Interface mutations in a minibinder against a halobacterial output domain-containing protein

The target was a halobacterial output domain-containing protein.

Target sequence: MPTPDTDIVAPLHDAVGDALRVAGFHDGTEWHVEYMREDVREAYGDASIDDIADDLVLDVLSSPRQESLYDLGSLQATSRLFEDGLVVHVPTDERSGYLVSLDTGSDATGRDVVDVVRDATE

Starting minibinder sequence: SIKEVVEFMGKAFQNPEVFEAWARFVLNAEDKKGVIRFLEAALEEAEKNLEKYSVLYEFLRLTLSYVEAKYEAEQRKRQ

Structure prediction before any mutation:
Amino acid sequence: MPTPDTDIVAPLHDAVGDALRVAGFHDGTEWHVEYMREDVREAYGDASIDDIADDLVLDVLSSPRQESLYDLGSLQATSRLFEDGLVVHVPTDERSGYLVSLDTGSDATGRDVVDVVRDATE
Amino acid sequence: SIKEVVEFMGKAFQNPEVFEAWARFVLNAEDKKGVIRFLEAALEEAEKNLEKYSVLYEFLRLTLSYVEAKYEAEQRKRQ
């Protein structure tokens, strides 16, 4: 299980610079924010962050259905492209995973984020 | 009956909106002990026919794992 000592923030900054919005880890019970850009912290507040973390649990709970539906093996990550941002969820265990979000202006893809997170947490 | 509930869930959870509503309800329930007992009973029933219920079984197992973790964390804080 990844721990608070795992550093995904430095590699993410190296890859995407100031486009990095949020990097955090959900351990199956609670959310651990490793990095949040100041404007994002001001916009979301604590309640919004908890709601986002709860939504990640729904991602995990939906994975058996999705894996059965697509029949492409295990779900490795999800990527959501919004008008103003990209949100990537990288599961690490049945109850845990990383959440990373970027500004839309970055050239980085969901796969780029997955690769950075995976390389940092090996 | 738990058998009828499991049969219903296996069909209903093909609809993502139904799945999400139920998952949110269960994850936010105040009576976590009651939810755990329900999930354990549903898992036992689904296990009787995994050819039919394999996806539902894994969903129930993951849900139980999350609710149990939350319940245990809440109990530690009260001590």

All structures were predicted, and each outcome was computed from the modelled interface rather than measured.

In round 1, the binder mutations Val55Leu and Leu62Lys greatly underperformed the starting design, the initial reference, in silico. Both sites lay in helix 4, where Val55 had touched target Pro64 and Arg65, and Leu62 target Pro64 and Glu94. No reliable complex was predicted, possibly because lysine brought a charge against the nonpolar proline ring.

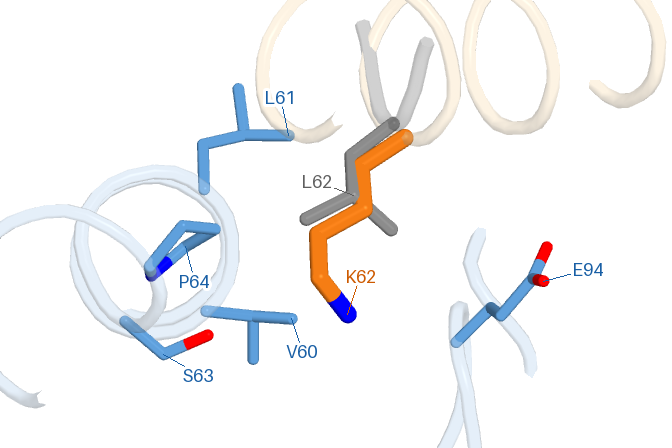
Leu62Lys is shown near target Pro64 and Glu94, with the old side chain gray, the new one orange and target residues blue. These views use one predicted model apiece and draw its polar contacts as dashes; a bond that most other predictions lack is treated as absent in the text.

Round 2 combined Glu58Asp with Leu62Val and underperformed the reference. Both original helix 4 residues had rested on target Pro64. The shorter replacements may have fallen short of it, although the variant could not be placed with confidence.

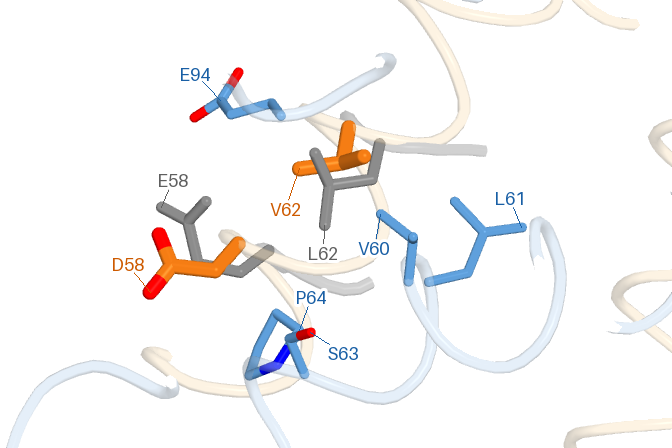
Leu62Val and Glu58Asp are shown with target Leu61, Pro64 and Glu94.

Ala23Ile and Tyr66Leu underperformed in round 3. Binder Ala23, in helix 2, had only grazed target Leu58 and Leu61. Tyr66, in helix 4, had contacted target Gly28, Val57, Val60, Leu61 and Arg95 and hydrogen-bonded to the Arg95 backbone. Leucine's side chain cannot make that bond, which may partly explain why no clear binding mode emerged.

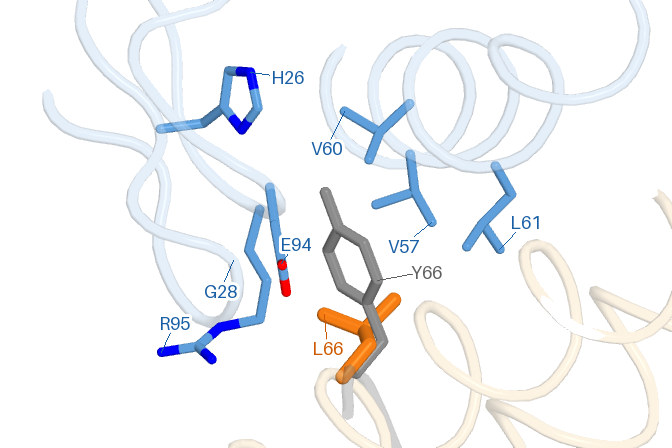
Tyr66Leu is shown with target Gly28, Val57, Val60, Leu61 and Arg95.

In round 4, Leu27Ile with Leu62Tyr underperformed the reference. Binder position 27, in helix 2, switched from target Leu61 to Leu58. Tyr62 kept target Pro64 and Glu94 and added Val60, but binder Tyr66 lost its packing against target Leu61 and Arg95. The new ring may have crowded this neighbour one helical turn away.

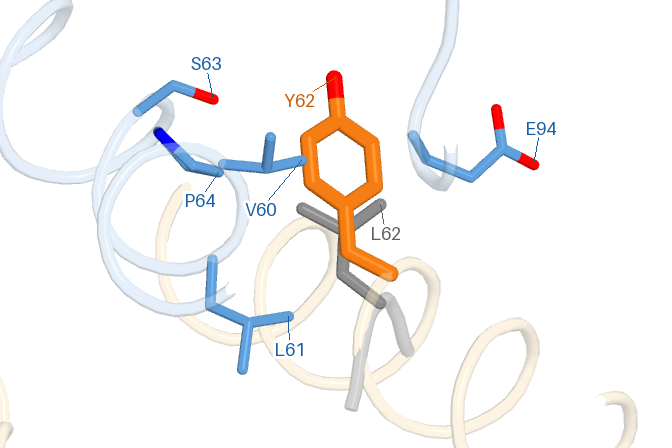
Leu62Tyr is shown with target Val60, Pro64 and Glu94.

Round 5 introduced Arg24Trp and Ala69Asp, which underperformed by a wide margin. The modelled placement was unreliable. Tryptophan could not reproduce the salt bridge from Arg24, in helix 2, to target Asp55. Aspartate added bulk and charge where Ala69, in helix 4, had lightly touched target Gly28, Thr29 and Arg95.

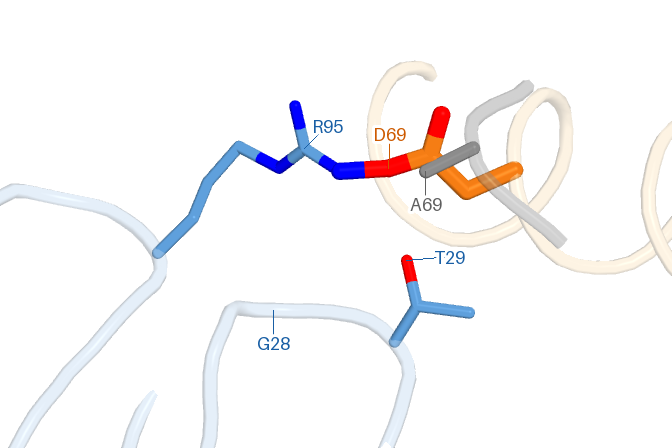
Ala69Asp is shown with target Gly28, Thr29 and Arg95.

Glu20Tyr and Leu62Pro underperformed severely in round 6. Binder Glu20, in helix 2, had lain against target Leu58, near the like-charged Asp55. Any relief of that repulsion was probably outweighed by proline disrupting helix 4 where it met target Pro64, though no dependable complex was available to confirm this.

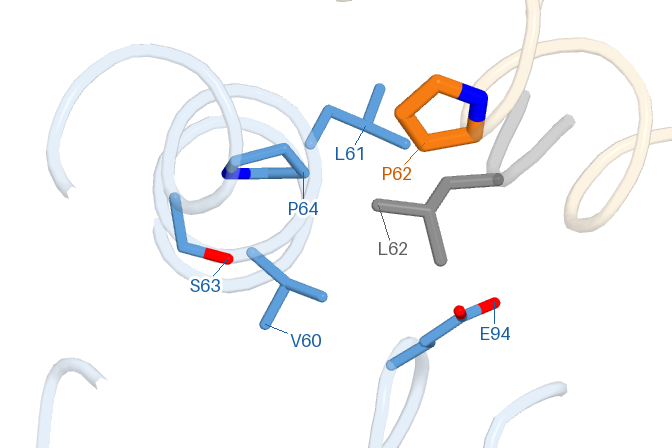
Leu62Pro is shown with target Val60, Pro64 and Glu94.

In round 7, Ser65Ala and Tyr66Gln underperformed the reference. Binder Ala65 still touched target Arg95 but lacked the hydroxyl that had hydrogen-bonded to it. Gln66 retained only target Val57 from the tyrosine's broad footprint. A new contact between binder Pro16 and target Arg65 apparently did not compensate.

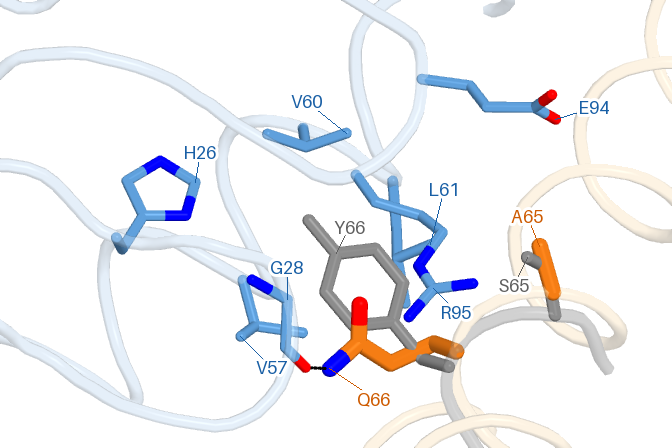
Tyr66Gln and Ser65Ala are shown with target Val57, Leu61 and Arg95.

The round 8 pair, Arg24Pro and Arg61Glu, underperformed in silico. The binder arginines had formed salt bridges with target Asp55 and Glu94, respectively. The variant had no convincing docked arrangement, plausibly because proline distorted helix 2 and glutamate repelled target Glu94.

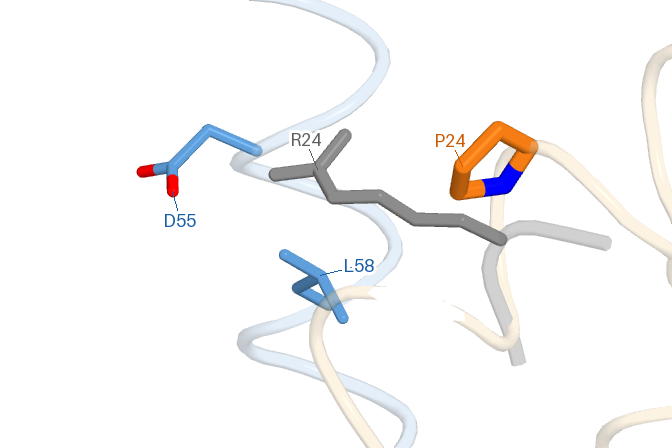
Arg24Pro is shown with target Asp55 and Leu58.

Round 9 tested Phe59Tyr with Leu62Ile, and the variant underperformed. Binder Phe59, in helix 4, had leaned on target Leu61. An added hydroxyl there, or a side chain branching nearer the backbone at position 62, may have suited this nonpolar surface poorly, but the prediction was too uncertain to say.

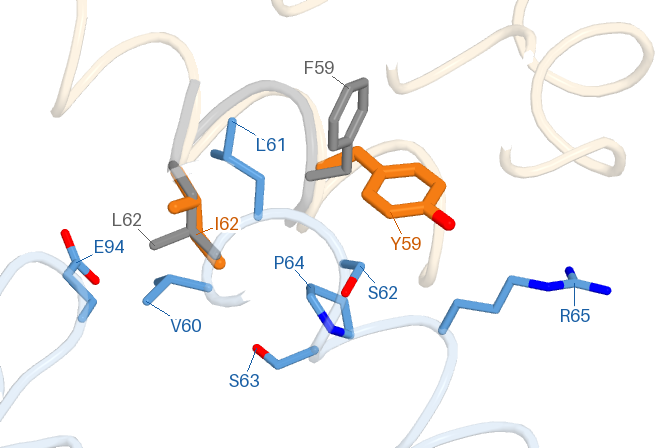
Leu62Ile and Phe59Tyr are shown with target Leu61, Pro64 and Glu94.

Arg61Asn and Tyr66Asn underperformed in round 10. Binder Asn61 scarcely reached target Glu94, Asn66 kept only target Val57, and binder Ser65 lost its hydrogen bond to target Arg95. Binder Glu58 also approached the like-charged target Glu67. These changes seemed to outweigh new packing of binder Leu62 and Ala73 against target Leu61 and Thr29, respectively.

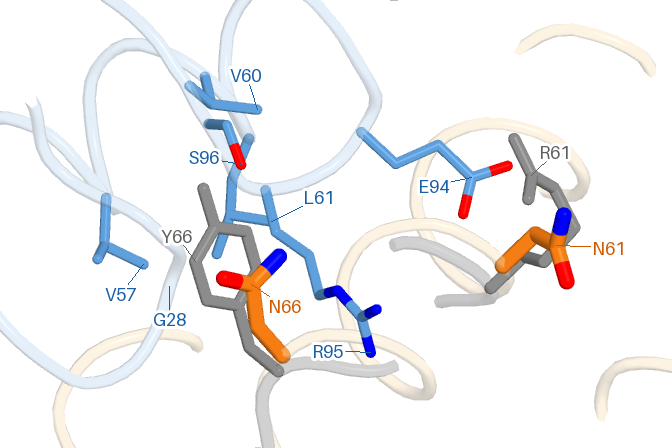
Tyr66Asn and Arg61Asn are shown with target Val57, Glu94 and Arg95.

In round 11, Val55Ile and Ala69Lys greatly underperformed the reference. No trustworthy complex was obtained. Isoleucine added bulk beside target Pro64 and Arg65, while lysine may have been too large for the space by target Gly28 and Thr29, or repelled by target Arg95.

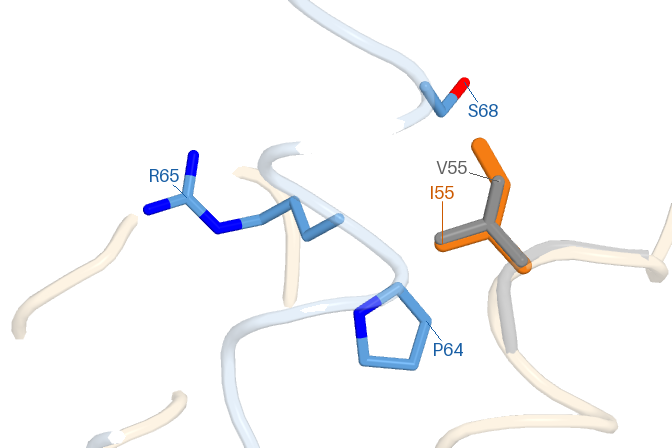
Val55Ile is shown with target Pro64, Arg65 and Ser68.

Round 12 paired Glu58Tyr with Tyr66Leu and underperformed heavily. The binder's placement was unresolved. The deficit exceeded that of round 3, which shared Tyr66Leu, suggesting that a bulky ring beside target Pro64 carried its own cost.

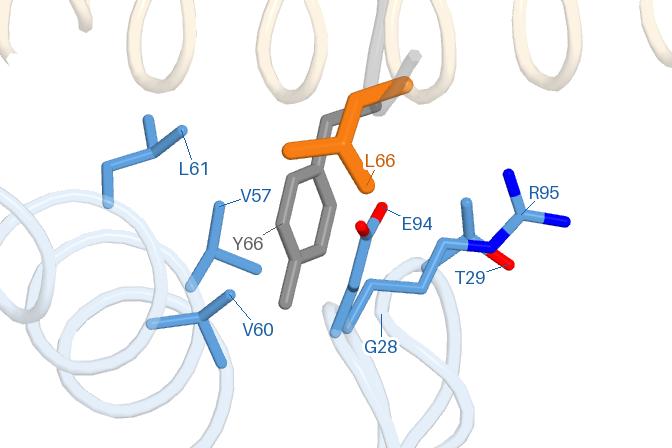
Tyr66Leu is shown with target Gly28, Val57, Leu61 and Arg95.

In round 13, Asn28His and Phe59Met greatly outperformed the starting design in silico, and this variant became the reference. Binder Asn28, in helix 2, had made no stable contact, whereas His28 hydrogen-bonded to target Asp54. The flexible Met59 settled against target Pro64, whereas phenylalanine had touched Leu61. Binder Pro16 and Ala69 gained contacts with target Arg65 and Arg95, respectively, although binder Glu20 neared the like-charged target Asp59. The new polar anchor and the repacking may both have helped, but neither mutation was tested alone.

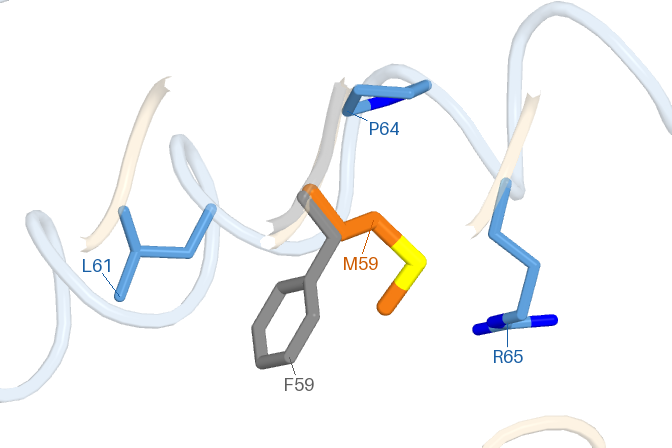
Phe59Met is shown with target Leu61, Pro64 and Arg65.

Phe13Val and Arg61Lys underperformed the new reference in round 14. Binder position 13, in helix 1, only brushed target Arg65 with either side chain. Lys61 kept the positive charge but lost the salt bridge to target Glu94, suggesting that arginine's reach and shape mattered. The recently gained contacts of binder Pro16 and Ala69 also disappeared.

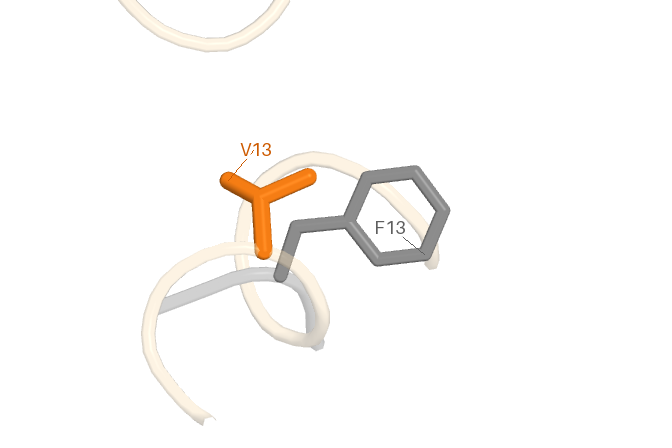
Phe13Val is shown with no target residue close enough to be drawn.

Round 15 combined Tyr66His with Lys70Arg and outperformed the reference, so both were carried forward. Binder His66 gave up target Gly28 and Val60 but kept Val57, Leu61 and Arg95. It also preserved the hydrogen bond to the target Glu94 backbone that tyrosine had made in the round 13 design. A smaller ring able to donate a hydrogen bond thus appeared sufficient. Binder Arg70 skimmed target Thr29, Asp54 and Val57, where lysine had skimmed Gly28 and Thr29. These contacts did not clearly explain the gain.

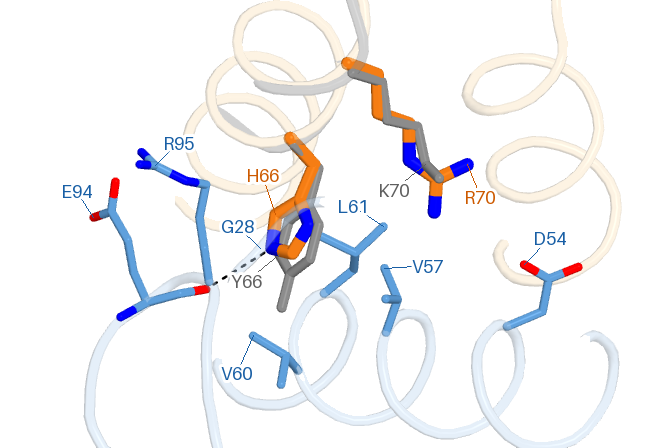
Tyr66His and Lys70Arg are shown with target Asp54, Val57, Leu61, Glu94 and Arg95.

In round 16, Ala23Asn and His28Tyr underperformed the updated reference by a large margin. Binder Tyr28 still hydrogen-bonded to target Asp54. Asn23 pressed a polar side chain against target Leu61, and binder Glu20 drew near the like-charged target Asp55. Either change, or the tyrosine's bulk, could have been responsible.

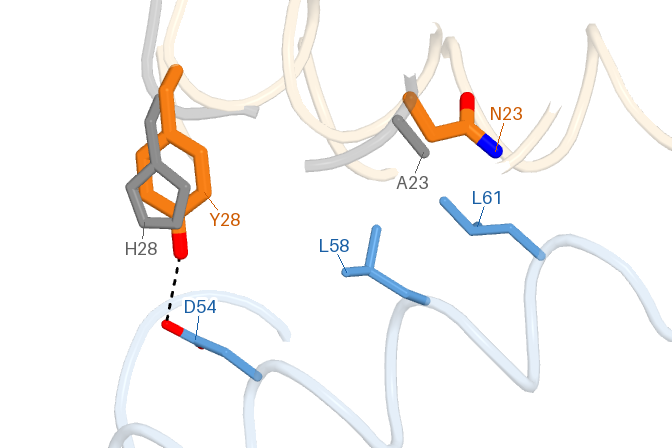
Ala23Asn and His28Tyr are shown with target Asp54, Leu58 and Leu61.

Glu20Asp and Leu62Ser greatly underperformed in round 17. Binder Asp20 maintained the contact with target Leu58. Leu62 had packed against target Leu61, Pro64 and Glu94, whereas serine made only glancing contact with Val60, Leu61 and Glu94. Lost hydrophobic packing was therefore the likelier cause.

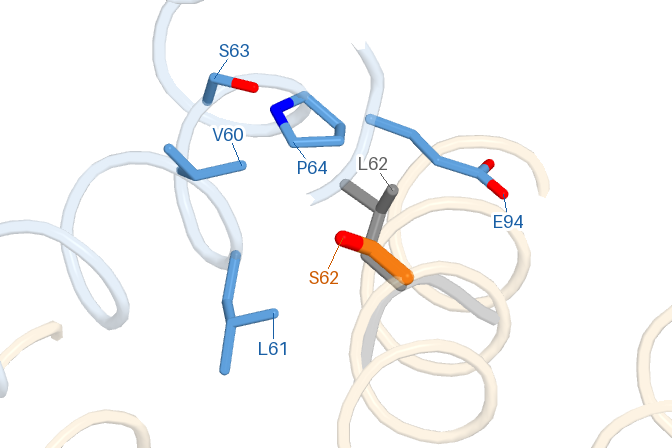
Leu62Ser is shown with target Val60, Leu61, Pro64 and Glu94.

The best design overall came from round 15. It carried Asn28His, Phe59Met, Tyr66His and Lys70Arg, had a confidently predicted interface, and far outperformed the starting design in silico.

Final sequence: SIKEVVEFMGKAFQNPEVFEAWARFVLHAEDKKGVIRFLEAALEEAEKNLEKYSVLYEMLRLTLSHVEARYEAEQRKRQ

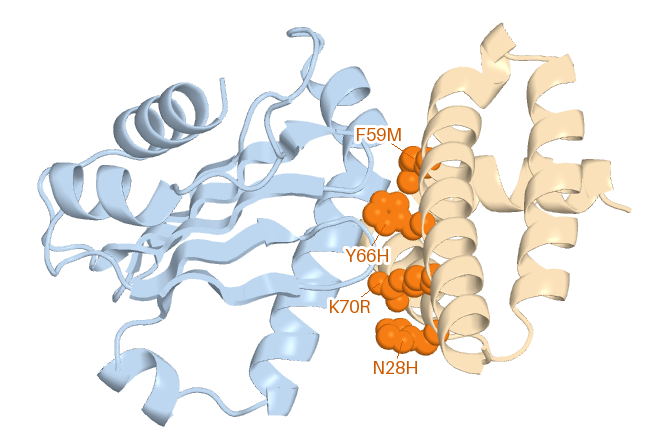
The final complex is shown with the target pale blue, the binder pale orange and side chains that differ from the start as orange spheres.

Because mutations came in pairs, preferences at single positions remained inferences. The predictions favored a binder whose helices 2 and 4 covered the target's nonpolar Val57, Leu58, Leu61 and Pro64. Binder Phe19, Met59 and Leu62 supplied hydrophobic packing, and position 66 did best with a hydrogen-bonding aromatic ring. Around this core, the models favored binder Arg24 and His28 facing target Asp54, binder Arg61 bridging to target Glu94, and binder Ser65 hydrogen-bonding to target Glu94 and Arg95. They disfavored variants that replaced binder Leu62, even conservatively, removed Arg24 or Arg61, enlarged Ala23, Val55 or Ala69, lost the ring at position 66, or put proline in the middle of either interface helix.